The starting design was a nanobody of 117 residues, modelled against a DUF6883 domain-containing protein from Cytophagales, with its CDR3 lying along a target strand and its other loops against a neighbouring helix.

Target: MRLPPPYLITESKLTGYLLKFRDQDDKSNYLGQAGYTLDNWELLLADLLRLVETNDAVLDKPSVYGQSYQVIGELTGPTGRKLSVKTIWMLDIDEEKTKFITLYPNK

Starting design: QLQLVESGGGLVQAGGSMRLSCAASGSIIGSFMGWHRQAPGKQRELVAAIFPGGTYYDDSVKGRFTISRDNTKNTVYLQMNSLKVEDTAVYYCARLGRRGEWLRLYWGQGTQVTVSS

The predicted pose of the binder on its target:
């Protein structure tokens, strides 16, 4: 099943979380392996939006904010390196909006 | 209110050149602008982008395609040289938009590029 548009990601998720170094649960070193950096964060945005549009979703876990879904797919970074990722999205049932939550390496 | 209109597509022989244009209804200064393409039976892919941090090109088009912009005309261009049959696709212009704290891409209608051997 495909998650319905619109697909929404906050800038803070990209520049303040995914691409910002953190002492715990750091995503920036992993994403940096494919060349994603704070200087090119828009490329990560574009690829995440493509990923959710072009891959099927699997139900994840319910939350107080709506239903979350897993979308597994491939990011192709600016260096050409490919990362297999599991992305987590929240579908707001009443508003039919699909919101990005986080990502993990797949496996 | 934001509109993107692609033009310049058509039929071209392999080895030829073509320039695509994307006219925006508003200022493109400081904006991420991208060219994507979708070939028959394939997923849409980012081909080239221009943004404050620089430019990006997919490996399949490096050295052949050049993205540029004219801020006075609010227009983004894709110069395509040494075209190959594999470049046949619908080419879409995209712009990063903001709605509150949420980001999304806005798309034009697309322009067909067909490269014949």
């Amino acid at each position: 099943m495909r998650l319905p548009p619109p697909y929404l990601i906050t800038e803070s998720k990209l520049t303040g979380y995914l691409l910002k170094f953190r002492d715990q649960d750091d995503k920036s070193n992993y994403l940096g392996q494919a060349g994603y950096t704070l200087d090119n964060w828009e490329l990560l945005l574009a690829d995440l939006l493509r990923l959710v549009e072009t891959n099927d979703a699997v139900l994840d876990k319910p939350s107080v904010y709506g239903q979350s879904y897993q979308v597994i797919g491939e990011l192709t970074g600016p260096t050409g390196r490919k990362l297999s990722v599991k992305t987590i999205w929240m579908l707001d049932i009443d508003e039919e909006k699909t919101k990005f939550i986080t990502l993990y390496p797949n496996k | 209110q934001l509109q993107l209109v692609e033009s310049g597509g058509g039929l071209v022989q392999a080895g030829g050149s073509m320039r695509l244009s994307c006219a925006a209804s508003g200022s493109i200064i400081g904006s991420f602008m991208g060219w994507h393409r979708q070939a028959p039976g394939k997923q849409r892919e980012l081909v080239a982008a221009i943004f404050p941090g620089g430019t990006y090109y997919d490996d399949s088009v490096k050295g052949r395609f050049t993205i540029s912009r004219d801020n006075t005309k609010n227009t983004v261009y894709l110069q395509m040289n040494s075209l190959k049959v594999e470049d046949t696709a619908v080419y879409y212009c995209a712009r990063l938009g903001r709605r509150g704290e949420w980001l999304r891409l806005y798309w034009g209608q697309g322009t067909q590029v067909t490269v014949s051997s």

Numbering is sequential along each chain, not by an antibody scheme. In CDR3, W102 covered target L8, I9, T10 and K99, L103 made a backbone hydrogen bond with target I9, and R98 formed a salt bridge with target E11. Binder F32, F51, Y56, L96 and L105 lined the helix, and framework R44 paired with target E53. All structures and outcomes here were computed, with a prediction model's scoring of the interface standing in for any experiment.

Design 1 carried Y56->I in CDR2, and predicted binding was greatly reduced. The tyrosine had rested on target L43 and P78, whereas the variant could not be placed reliably. A shorter, branched side chain may not span that patch.

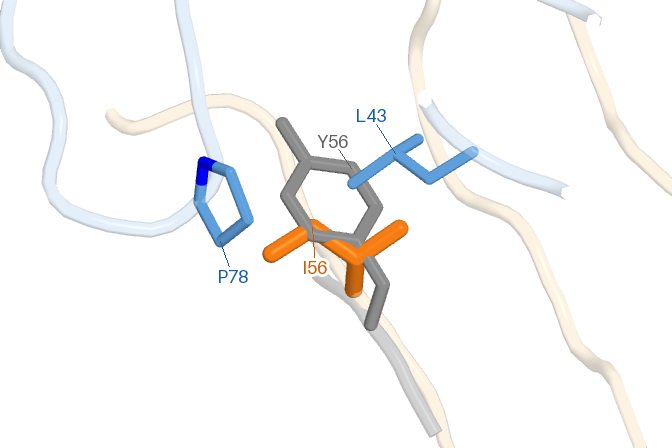
Y56->I beside target L43 and P78, with the old side chain gray, the new one orange and target residues blue. The close-ups each come from a single predicted structure, whose polar contacts are dashed; a bond that most other predictions lack is treated as absent in the text.

Design 2, W102->D/L103->H, was far inferior by the score. These neighbours had held the target strand, with L103 also reaching target W41 and L45. No dependable pose remained, plausibly because polar groups suit this largely hydrophobic surface poorly.

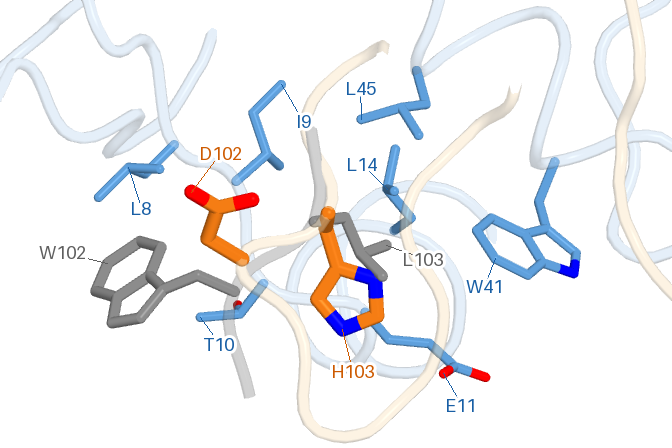
W102->D/L103->H laid onto the earlier pose, near target L8 to E11, W41 and L45.

With W102->I/R104->W in design 3, the modelled interface deteriorated sharply. Binder R104 had only grazed target P6, Y7 and L49. The pose became uncertain, suggesting that a tryptophan there could not replace the one on the strand.

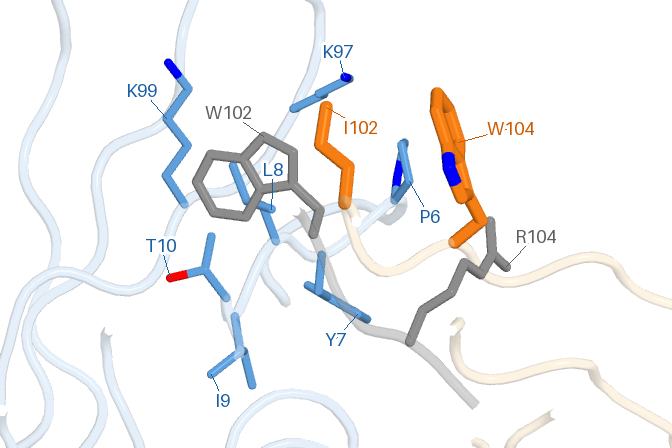
W102->I/R104->W with target P6 to T10 and K99.

Design 4 tried Y56->R, and the predicted effect was strongly negative. Like isoleucine, arginine gave no convincing complex. Together the two single swaps suggested that target L43 and P78 prefer an aromatic face.

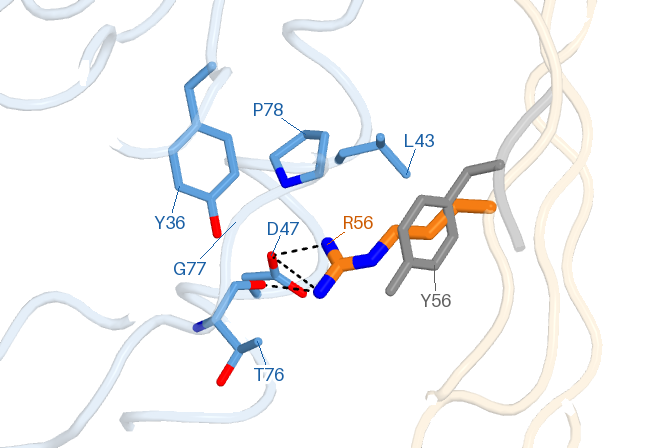
Y56->R among target L43, D47 and P78.

Design 5 combined A49->R/F51->M in CDR2 and scored as far inferior. F51 had lain against target N40, E42 and L43, while A49 just brushed that leucine. Crowding by arginine or loss of the ring could explain why the model settled on no pose.

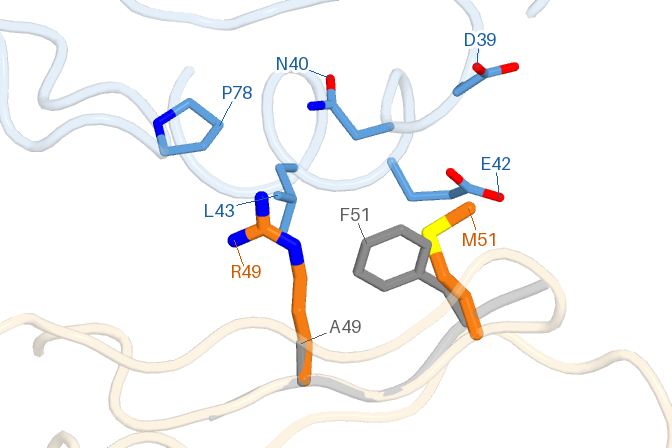
A49->R/F51->M superimposed on the earlier pose, with target N40, E42 and L43.

For design 6, P52->H/W102->S, predicted binding was reduced. In CDR2, H52 hydrogen-bonded to target E42, which proline had hardly reached, and binder L96 also gained contact there. S102, however, kept only target L8 of the tryptophan's partners, a loss that probably outweighed those gains.

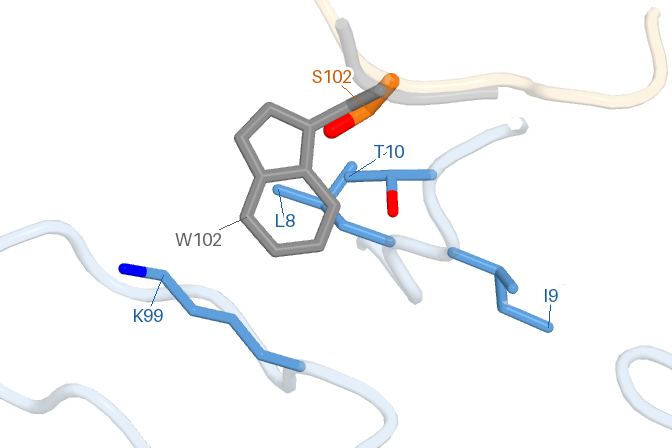
W102->S against target L8, I9, T10 and K99.

Design 7 introduced F51->H/W102->I, with a strongly negative predicted effect. Hydrophobic rings on both the target helix and the strand were replaced at once. No trustworthy pose emerged, and the cost could not be divided between the swaps.

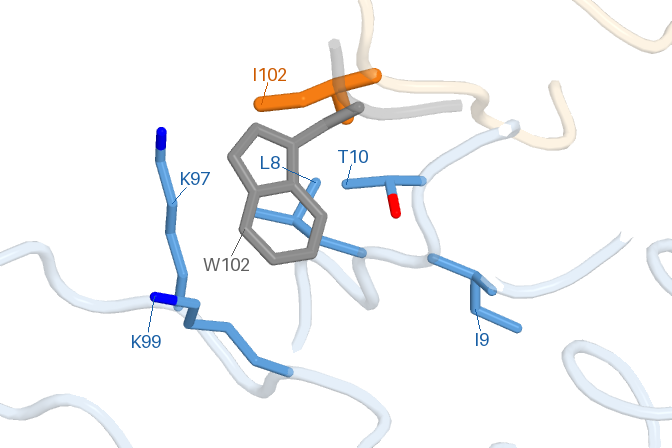
W102->I alongside target L8, I9, T10 and K99.

In design 8, G53->N/L96->W, the modelled interface deteriorated severely. Binder G53 had skimmed target D39, and L96 had fitted against target W41 and L45. Tryptophan may have been too bulky there, though the placement was too doubtful to tell.

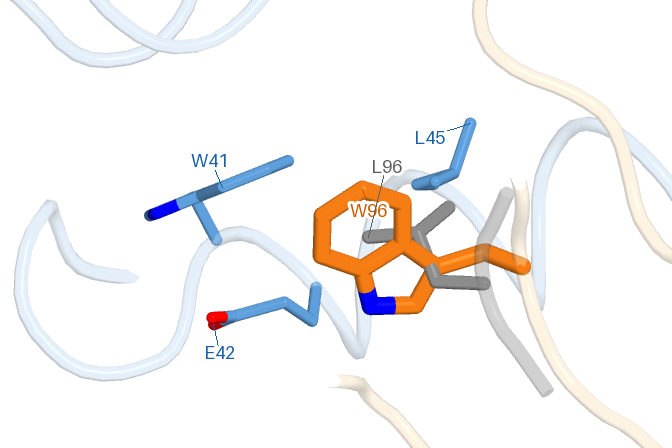
L96->W with target W41, E42 and L45.

Design 9 carried F32->Y in CDR1, and predicted binding was improved. The ring stayed on target E42 but left target L43, while binder L103 picked up target T10. These small shifts did not clearly explain the gain. This design became the baseline.

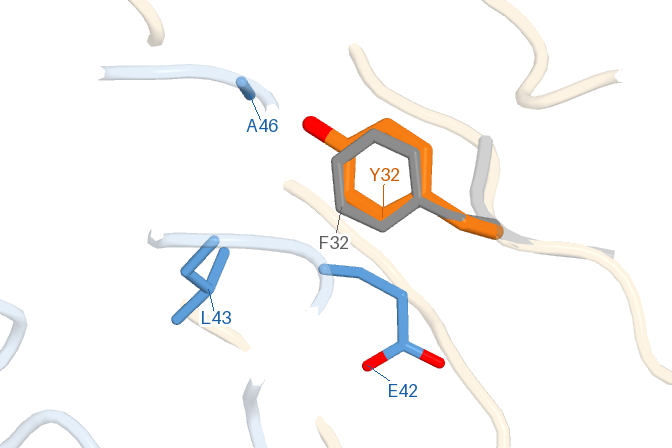
F32->Y near target E42, L43 and A46.

Design 10 added F51->R/E101->D and was far inferior to that baseline by the score. The nanobody no longer docked convincingly. E101 in CDR3 had been marginal to target I9, T10 and E11, so removing the ring from the helix seemed the likelier cause.

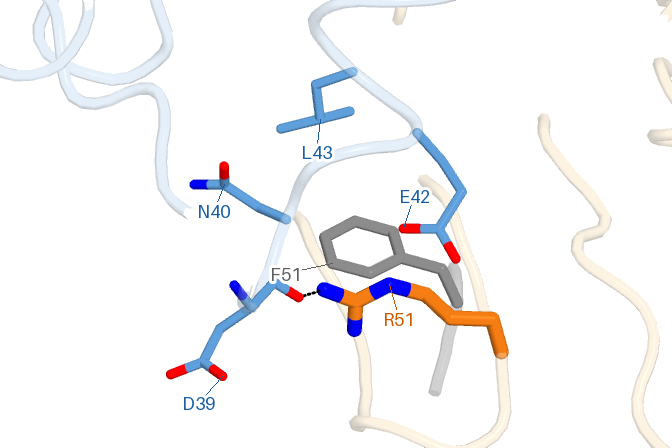
F51->R beside target D39, N40, E42 and L43.

Under Y32->N/W102->I, design 11, predicted binding was much reduced. The swaps removed one aromatic from target E42 and another from the strand, leaving no reliable pose. The smaller side chains presumably covered too little surface.

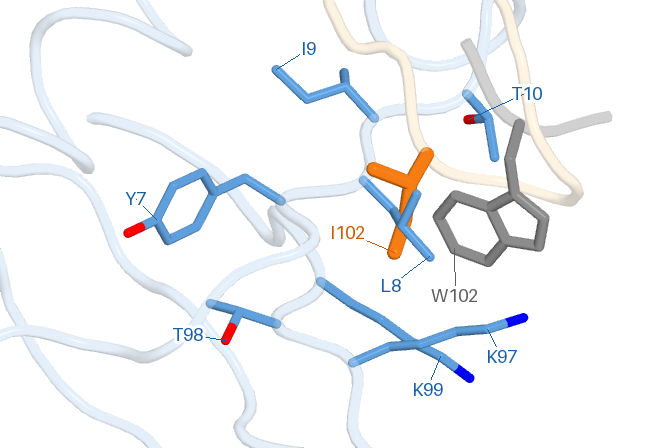
W102->I overlaid on the earlier pose, with target Y7 to T10 and K99.

Design 12 tested R98->Q/L103->I, and the modelled interface deteriorated greatly. Neutral Q98 lost the salt bridge to target E11 and found no lasting partner. I103 still touched target T10 and L45, but lost target E11, W41 and the backbone bond to I9. Farther off, binder R44 parted from target E53. Either the missing charge or isoleucine's branching near the backbone could have unseated CDR3.

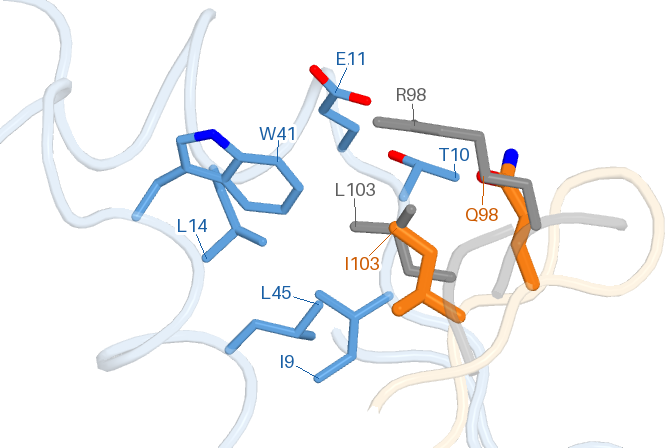
R98->Q/L103->I with target I9, T10, E11, W41 and L45.

Design 13, Y32->F/L96->I, was superior by the score. The restored F32 met target E42 and A46, and I96 kept target L45 while trading W41 for E42. In the framework, W107 gained a hydrogen bond to target E53, as R44 lost its salt bridge and Q43 left target T54. This new baseline differed from the start only by L96->I, which pointed to a better fit of isoleucine against the helix.

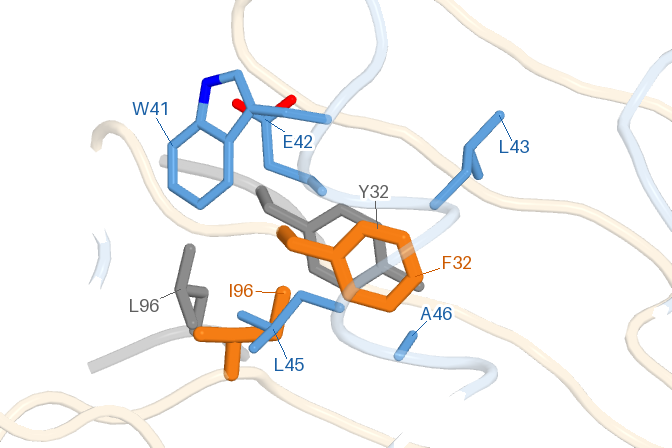
Y32->F/L96->I facing target W41, E42, L43, L45 and A46.

Design 14 made the CDR3 swap L105->Y, whose predicted effect was strongly negative. Leucine had touched target A46 and L49, but tyrosine retained only L49. Binder F32 also lost target A46, and binder W107 lost its hydrogen bond, as though the larger ring had shifted the nanobody on the helix.

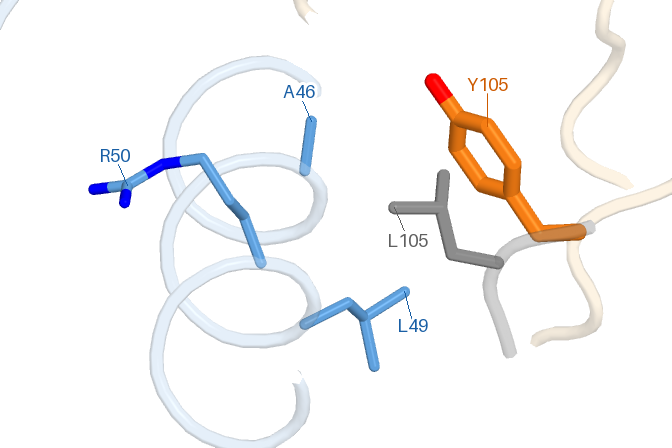
L105->Y next to target A46, L49 and R50.

Design 15 paired A49->L/F51->L, and predicted binding was heavily reduced. As in design 5, enlarging the alanine near target L43 while removing the adjacent ring left the pose unresolved. Keeping both positions hydrophobic was apparently not enough.

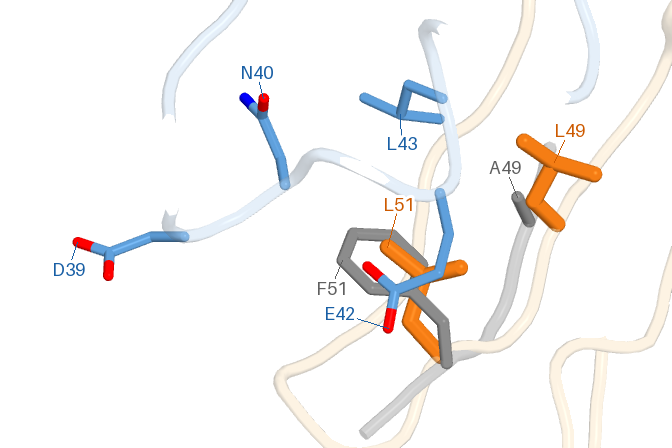
A49->L/F51->L with target D39, N40, E42 and L43.

With F51->Y/R104->S in design 16, the modelled interface improved. Y51 preserved the ring's contacts with target N40, E42 and L43. Binder R104 had by then been leaning on target P6 and L8, whereas S104 hydrogen-bonded to the backbone of target Y7. That bond may have secured CDR3 along the strand, though neither swap was tested alone. Both entered the baseline.

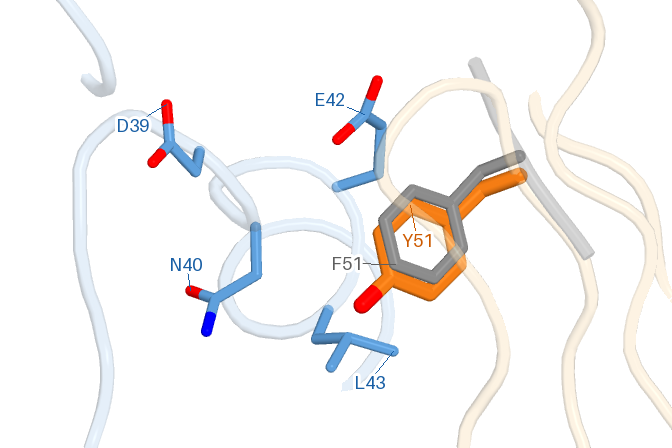
F51->Y against target D39, N40, E42 and L43.

Design 17, Y51->K/W102->L, was far inferior by the score. K51 formed a salt bridge with target E42 and a hydrogen bond to the backbone of target D39, but stopped packing against target N40 and L43. L102 reached only target L8, and binder S104 and W107 lost their hydrogen bonds. New polar contacts, including ones from binder Q43 and E101, seemingly could not make up for the aromatic packing.

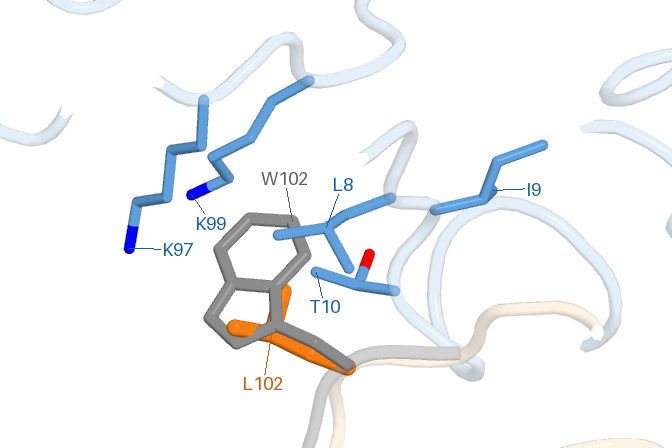
W102->L near target L8, I9, T10 and K99.

Design 18 carried F32->H/E101->Q, and the modelled interface deteriorated sharply. In the baseline, F32 sat on target E42 and A46, and E101 on target T10. Without a credible pose, the more polar ring and the lost charge both remained possible causes.

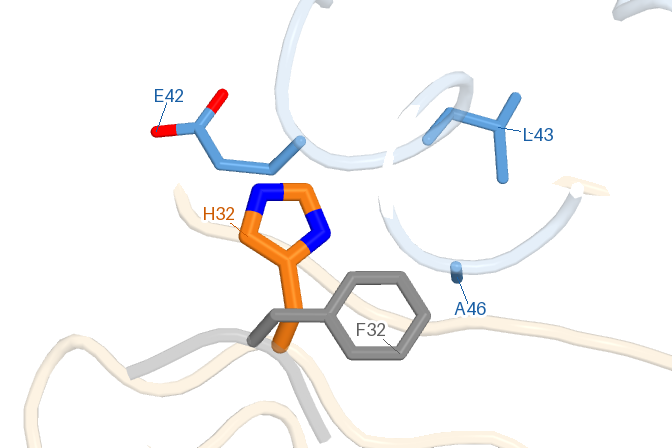
F32->H beside target E42, L43 and A46.

The best overall was design 16, which carried F51->Y/L96->I/R104->S and was far superior to the start by the score.

Final design: QLQLVESGGGLVQAGGSMRLSCAASGSIIGSFMGWHRQAPGKQRELVAAIYPGGTYYDDSVKGRFTISRDNTKNTVYLQMNSLKVEDTAVYYCARIGRRGEWLSLYWGQGTQVTVSS

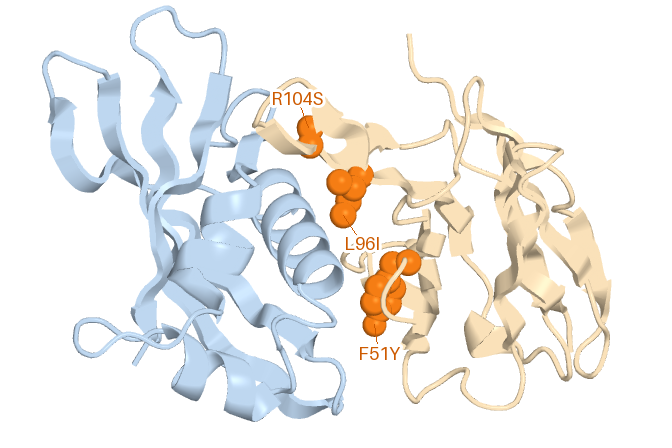
The whole final complex, with the target pale blue, the binder pale orange and side chains that differ from the start as orange spheres.

On the target strand, the predictions favored binder W102 spread over target L8 to T10 and K99, leucine at 103 with its backbone bonded to target I9, and arginine at 98 opposite target E11. A small hydrogen-bonding serine fitted at 104. Around the helix, they favored phenylalanine or tyrosine at binder positions 32 and 51, tyrosine at 56, isoleucine at 96 and leucine at 105, with framework W107 reaching target E53.

The evidence was cleanest at 32, 56, 96 and 105, since the other positions changed only in pairs. The predictions argued against stripping aromatic rings from 32, 51, 56 or 102, even in exchange for new polar bonds, and against adding bulk at 49, 96 or 105. They favored modest changes that preserved both the packing on the helix and the backbone pairing with the strand.